User: The target is a stress-response A/B barrel domain-containing protein from Eubacteriales: MQHCILVKWTPDAGDKDALAKEAEAIFAQAVADGVATALTIRRNVINRPNRYDLLIELTMAPDMLPAYDASEPHHRWKETFGARIQQKAIFDYE

The starting binder is this nanobody: DVQLVESGGGLVQPGGSLRLSCAASESIIRRYMMAWYRQGPGEQRELVAVISRKGYTDYADSVKGRFTISRDNAKNMVYLLMSNLRPEDTAVYYCNRVRNSPWGQGTQVTVSS

Here is the predicted structure of the unmutated complex.
Amino acid sequence: MQHCILVKWTPDAGDKDALAKEAEAIFAQAVADGVATALTIRRNVINRPNRYDLLIELTMAPDMLPAYDASEPHHRWKETFGARIQQKAIFDYE
Amino acid sequence: DVQLVESGGGLVQPGGSLRLSCAASESIIRRYMMAWYRQGPGEQRELVAVISRKGYTDYADSVKGRFTISRDNAKNMVYLLMSNLRPEDTAVYYCNRVRNSPWGQGTQVTVSS
């Protein structure tokens, strides 16, 4: 399964390249912990309305969602960026 | 490599309680997210409970409110307290790092009247 997180930052969240690097460092720990088997991060490249800024994609088994929810990277993600996320969407596919 | 030994299983009546233990080599448990799994007869092994390095926990829906995972990093132990046991909880229970191999022998839990 691909667990996809689409993120739109608040206007005052900071430099988007730096934010993407911080997010990558956090979610790399989900792979290191064995919760996920792969991580892909993509930046939005078209500056027009109705776009998200960042796509985070984790490869994991569906039964690993409890492990992901309890994981340090998931808690660090929420603690570090929760207030700086304007919009978030989740999309899970096979 | 880490050696993980499960213990504490047995025969128990429905509604009863058991506490499973997982012993490991020193320091290795504190470095990892740990989990309990179970495998019933003819079934696939399933995740039951998980505990992060800092003590965050989550559970499979089938055991929420009845099972409690804990860890004692000083003793290199992980525990599973099982309460209000049901016949469908009958399985071999295994402790491991999340997404790791090999598996130990496990400990048998049988819930029967």
């Amino acid at each position: 399964m691909q667990h996809c997180i689409l993120v739109k930052w608040t206007p005052d969240a900071g430099d988007k390249d730096a934010l993407a690097k911080e997010a990558e460092a956090i979610f790399a720990q989900a792979v290191a912990d064995g919760v996920a088997t792969a991580l892909t991060i993509r930046r939005n490249v078209i500056n027009r309305p109705n776009r998200y800024d960042l796509l985070i994609e984790l490869t994991m088994a569906p039964d690993m969602l409890p492990a992901y929810d309890a994981s340090e990277p998931h808690h660090r993600w929420k603690e570090t960026f929760g207030a700086r996320i304007q919009q978030k969407a989740i999309f899970d596919y096979e | 490599d880490v050696q993980l030994v499960e213990s504490g299983g047995g025969l128990v009546q429905p509604g009863g309680s058991l506490r499973l233990s997982c012993a490991a080599s020193e320091s290795i448990i504190r470095r990892y997210m740990m989990a309990w799994y179970r495998q019933g007869p003819g079934e696939q092994r399933e995740l039951v409970a998980v505990i992060s390095r800092k003590g965050y926990t989550d559970y499979a829906d089938s055991v929420k409110g009845r099972f409690t995972i804990s860890r004692d990093n000083a003793k290199n132990m992980v525990y599973l307290l099982m309460s209000n046991l049901r016949p469908e909880d009958t399985a071999v229970y295994y402790c491991n790092r999340v997404r790791n191999s090999p598996w130990g022998q496990g400990t048998q839990v049988t819930v029967s009247s």

Where do they meet?

Reply: The site is mostly helical. It combines acidic target residues, including Asp33, Asp69 and Glu72, with nonpolar ones such as Val35, Pro66, Ala67 and Ala70. Numbering runs sequentially along each chain, without an antibody scheme. All structures and effects on binding discussed here are computed, not measured.

User: What happens with tyrosine in place of the binder's Met33?

Reply: Met33, in the CDR1 loop, rests against target Ala67, Ala70 and Ser71. The replacement is expected to enhance affinity greatly, and this design becomes the baseline. Tyr33 lies against target Asp33, Val35 and Ser71 and hydrogen-bonds to Asp33 and the Glu72 backbone. Binder Ser52 and Asp58 also gain contact with target Glu72 and Ala70, respectively. The ring probably covers nonpolar surface while holding its hydroxyl near polar partners.

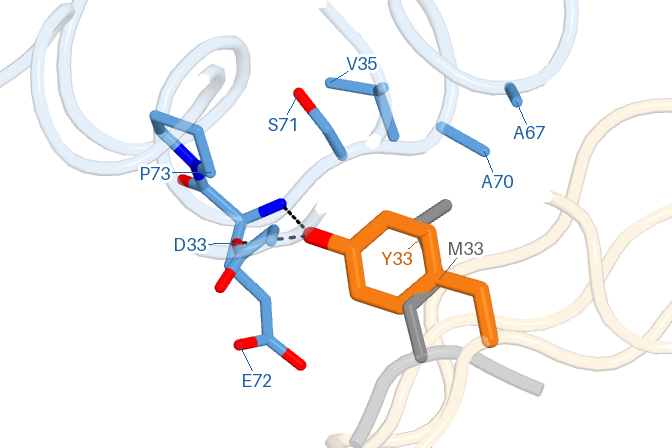
Tyrosine (orange) in place of Met33 (gray), with target residues in blue, including Asp33, Val35, Ser71 and Glu72. Throughout, dashed lines are the polar contacts of just the one model drawn; the discussion ignores those that don't recur across predictions.

User: And phenylalanine in place of Arg99?

Reply: Arg99, in CDR3, touches target Gly34. The replacement is predicted to be tolerated, with affinity about level, so the baseline keeps arginine. Phe99 meets target Asp63, Met64 and Ala67 instead, perhaps exchanging one set of contacts for another of similar value.

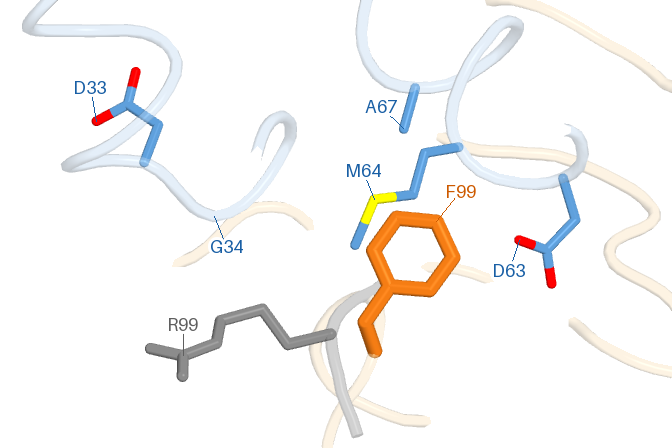
Phenylalanine in place of Arg99, with target Gly34, Asp63, Met64 and Ala67.

User: What about glutamine in place of the binder's Tyr33?

Reply: The tyrosine hydrogen-bonds to target Asp33 and the Glu72 backbone. Glutamine is expected to reduce affinity sharply, and no reliable binding arrangement emerges. Its amide can form hydrogen bonds, but it probably lacks the reach and broad, rigid surface of tyrosine.

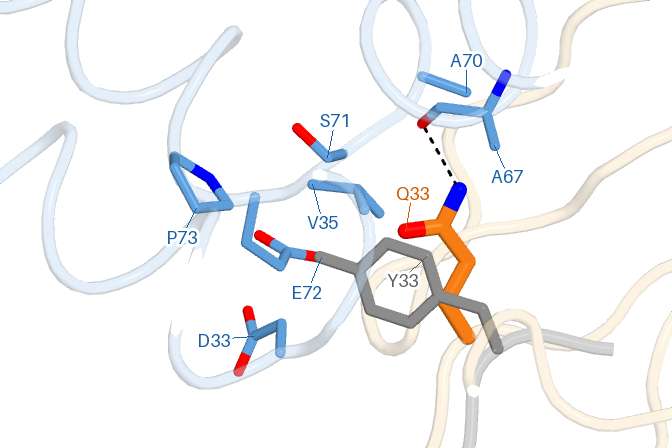
Glutamine in place of Tyr33, with target Asp33, Val35, Ser71 and Glu72.

User: How does arginine in place of Val98 fare?

Reply: Val98, in CDR3, makes a nonpolar contact with target Val35. This replacement is predicted to be very damaging, leaving the nanobody's placement uncertain. Although the site is acidic overall, this patch is hydrophobic and may accommodate a long, charged side chain poorly.

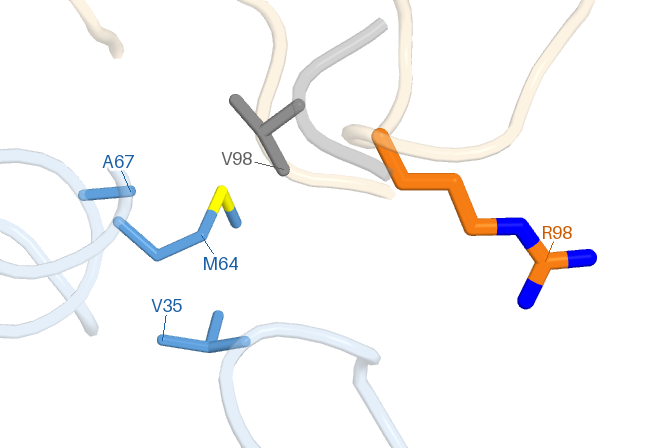
Arginine in place of Val98, with target Val35, Met64 and Ala67.

User: What does arginine in place of Ser52 do?

Reply: Ser52, in CDR2, sits against target Glu72 and hydrogen-bonds to it. Arginine is expected to reduce affinity greatly, and the complex has no dependable geometry. A salt bridge with glutamate might seem attractive, but the space that serine occupies is probably too tight for arginine.

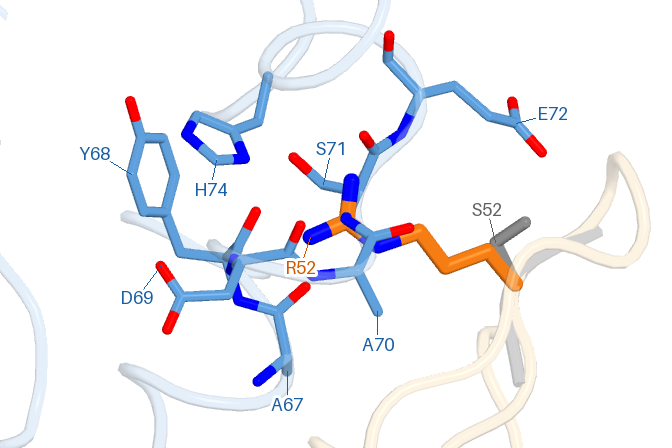
Arginine in place of Ser52, overlaid on the earlier design's pose, with target Ala70, Ser71 and Glu72.

User: And asparagine in place of Val50?

Reply: Val50, in CDR2, leans on target Pro66 and Ala67. The replacement is predicted to be highly damaging, with no clear docking position. Those target side chains offer no hydrogen bonds, so a buried amide would likely give up water without compensation.

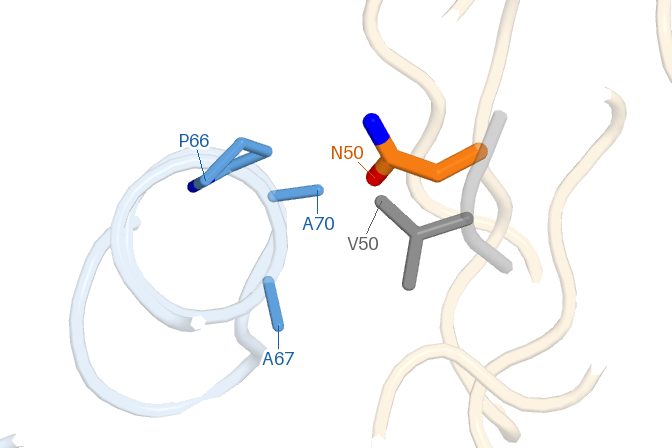
Asparagine in place of Val50, with target Pro66, Ala67 and Ala70.

User: What about serine in place of Arg53?

Reply: Arg53, in CDR2, forms salt bridges with target Asp33 and Glu72, plus a backbone hydrogen bond to Glu72. Serine is expected to reduce affinity steeply, and the new contacts cannot be assigned with confidence. A short, neutral side chain cannot bridge the two acids, which plausibly explains the loss.

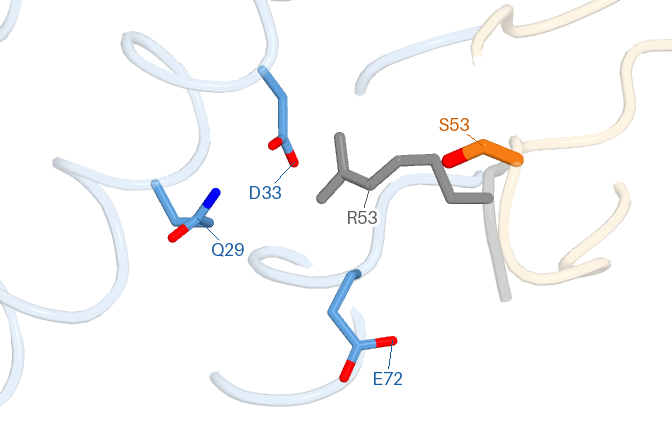
Serine in place of Arg53, with target Gln29, Asp33 and Glu72.

User: How about asparagine in place of Val98?

Reply: The baseline's valine touches target Val35. Asparagine is predicted to be severely damaging, and the design finds no convincing fit. Since asparagine is close to valine in size, polarity looks a likelier problem here than bulk.

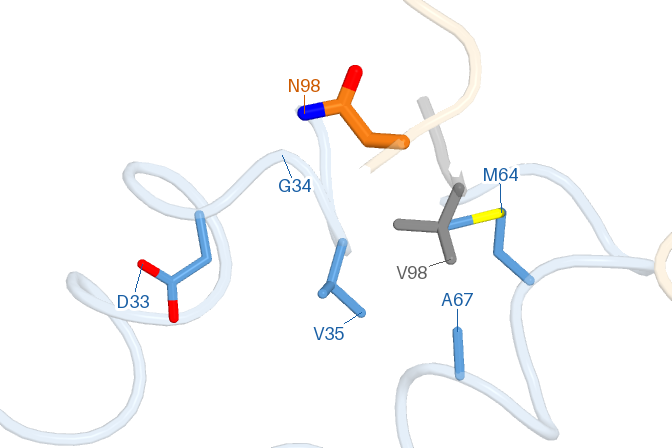
Asparagine in place of Val98, with target Val35, Met64 and Ala67.

User: What follows from leucine in place of Asp58?

Reply: Asp58, in CDR2, contacts target Ala70 and lies near the similarly charged target Asp69. Leucine is expected to reduce affinity greatly, with no trustworthy bound structure. Removing a repulsion might have been expected to help, and the contacts do not explain this result.

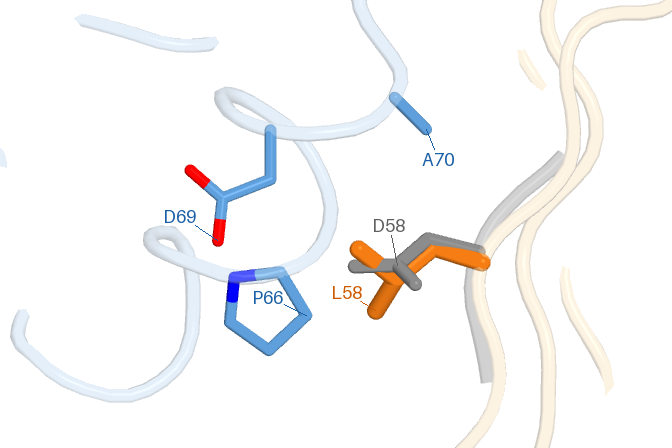
Leucine in place of Asp58, with target Pro66, Asp69 and Ala70.

User: And phenylalanine in place of the binder's Tyr33?

Reply: Tyrosine lies against target Val35 and Ser71 while bonding to target Asp33 and Glu72. The replacement is predicted to be very damaging, and the binding mode becomes uncertain. Only the hydroxyl is removed, which suggests that its hydrogen bonds are central to tyrosine's advantage.

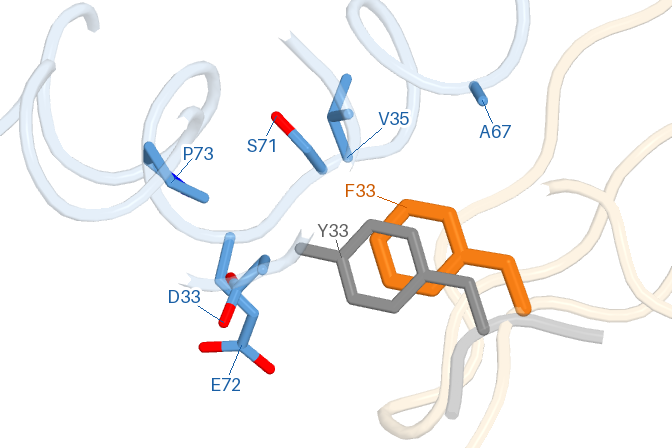
Phenylalanine in place of Tyr33, with target Asp33, Val35, Ser71 and Glu72.

User: What about aspartate in place of that same Tyr33?

Reply: Tyrosine's hydrogen-bond partners are target Asp33 and the Glu72 backbone. Aspartate is expected to reduce affinity drastically, and yields no credible complex. It is probably too short to make those bonds, and it brings negative charge toward two acidic residues.

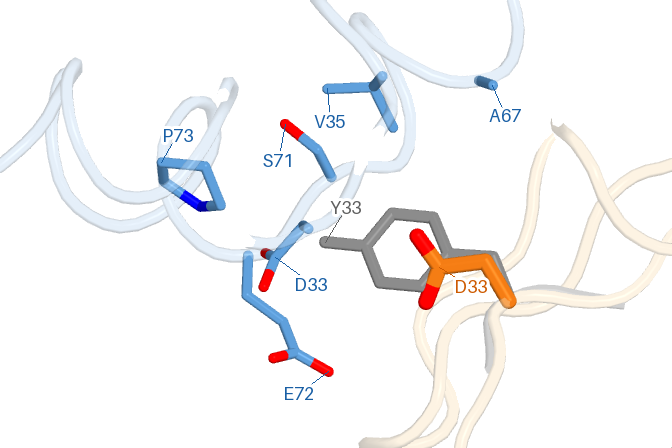
Aspartate in place of Tyr33, overlaid on the earlier design's pose, with target Asp33, Val35 and Glu72.

User: And isoleucine in place of Tyr33?

Reply: Besides its hydrogen bonds, the binder's tyrosine has close contact with target Asp33, Val35 and Ser71. Isoleucine is predicted to be strongly damaging, with the interface left unresolved. Hydrophobic bulk alone apparently cannot substitute for a ring tipped with a hydroxyl.

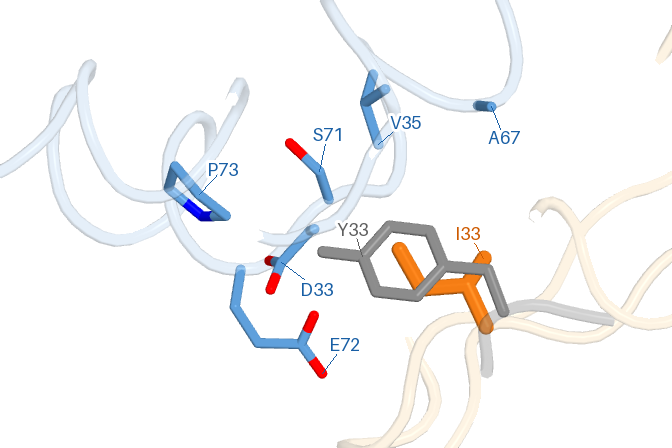
Isoleucine in place of Tyr33, with target Asp33, Val35, Ser71 and Glu72.

User: What does tyrosine in place of Val98 do?

Reply: Valine's partner is again target Val35. Tyrosine is predicted to be tolerated, with no clear change in affinity, so the baseline keeps valine. Tyr98 rests on target Ala67. Binder Arg99 picks up target Met64, while binder Asp58 loses target Ala70. Taken with arginine and asparagine, this suggests that the position needs nonpolar surface but allows different sizes.

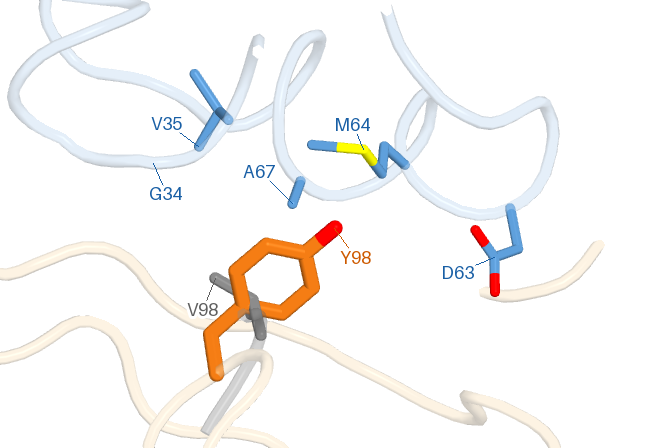
Tyrosine in place of Val98, with target Val35, Met64 and Ala67.

User: How does alanine in place of Val50 fare?

Reply: This valine contacts target Pro66 and Ala67. Alanine is predicted to be advantageous, and the design, which retains Tyr33, becomes the baseline. Ala50 touches only target Ala67, and the binder's framework residue Leu47 gains contact with target Asp63. A smaller group may let the surfaces settle together while, unlike asparagine, keeping the patch nonpolar.

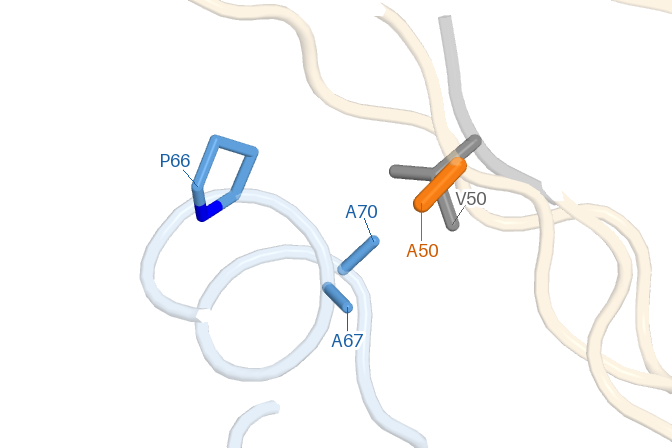
Alanine in place of Val50, with target Pro66, Ala67 and Ala70.

User: What about phenylalanine in place of Tyr56?

Reply: Tyr56, in CDR2, lies along target Ala70, Glu72 and His75. The replacement is expected to leave affinity essentially unchanged, and the baseline stands. Phe56 keeps the same partners, so this hydroxyl seems dispensable, unlike that of binder Tyr33.

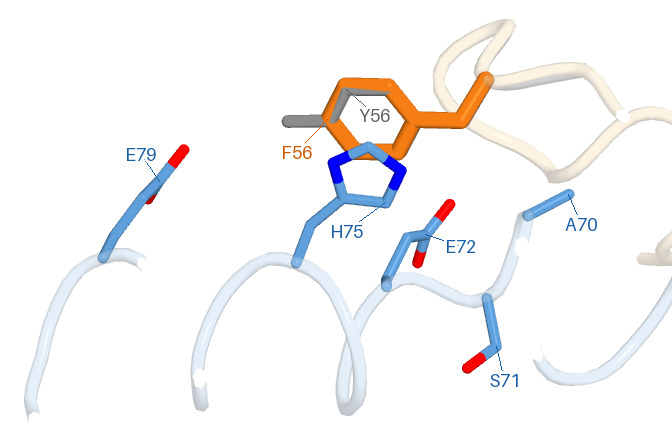
Phenylalanine in place of Tyr56, with target Ala70, Glu72 and His75.

User: And tyrosine in place of Thr57?

Reply: Thr57, in CDR2, only grazes target Ala70. Tyrosine is expected to enhance affinity and is carried into the baseline. Tyr57 has equally faint contact with Ala70, and binder Arg99 loses its contact with target Gly34. These contacts leave the gain unexplained.

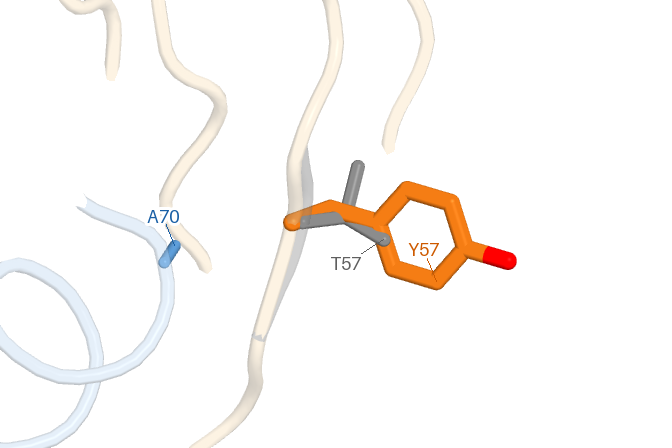
Tyrosine in place of Thr57, with target Ala70.

User: What happens with tryptophan in place of Tyr56?

Reply: The tyrosine ring contacts target Ala70, Glu72 and His75. Tryptophan is predicted to be damaging, so tyrosine stays. Trp56 keeps those partners, but binder Ser52 loses both its hydrogen bond and its packing with target Glu72, and binder Arg53 loses its backbone hydrogen bond to that residue. The larger ring probably displaces the neighboring part of the loop.

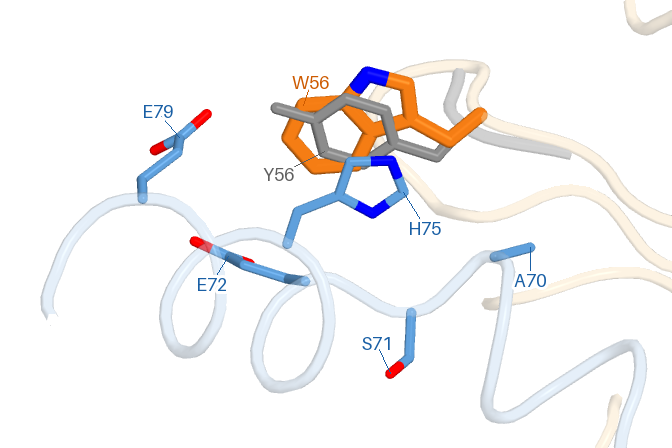
Tryptophan in place of Tyr56, with target Ala70, Glu72, His75 and Glu79.

User: Which design comes out best overall?

Reply: It has tyrosine in place of Met33, alanine in place of Val50 and tyrosine in place of Thr57. Together these replacements are expected to enhance affinity greatly over the start, and the interface is predicted with confidence.

Its sequence is: DVQLVESGGGLVQPGGSLRLSCAASESIIRRYYMAWYRQGPGEQRELVAAISRKGYYDYADSVKGRFTISRDNAKNMVYLLMSNLRPEDTAVYYCNRVRNSPWGQGTQVTVSS

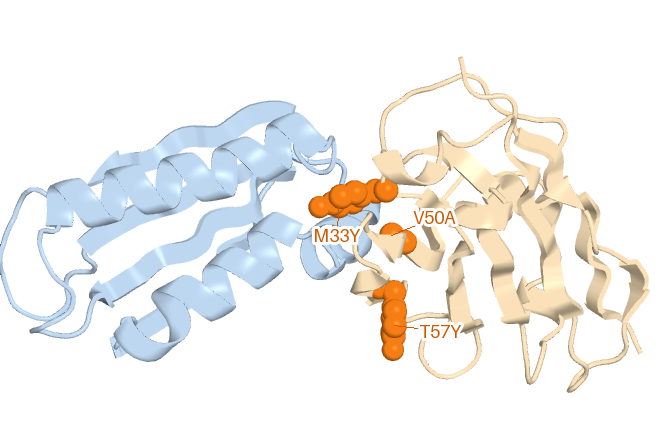
The final complex, with the target pale blue, the binder pale orange and the replaced side chains Tyr33, Ala50 and Tyr57 as orange spheres.

User: What does this target want from a binder?

Reply: The predictions favor a polar network around target Asp33 and Glu72. Binder Tyr33 hydrogen-bonds to both and Arg53 forms salt bridges with both, while the small Ser52 and a backbone hydrogen bond from Lys54 further secure target Glu72.

Around that network, they favor a small nonpolar side chain at binder position 50, facing target Ala67, and valine or tyrosine at 98, near the target's hydrophobic patch. Binder position 56 suits tyrosine or phenylalanine, and framework Leu47 extends the interface over target Asp63, Met64 and Pro66. Binder Tyr57 and Asp58 are preferred for unclear reasons, while 99 accepts arginine or phenylalanine.

The predictions argue against removing the binder's Tyr33 hydroxyl or Arg53 charge, placing strongly polar side chains at 50 or 98, and crowding target Glu72 with arginine at 52 or tryptophan at 56. Even on this acidic site, positive charge appears useful only where it has room and can reach an acidic partner.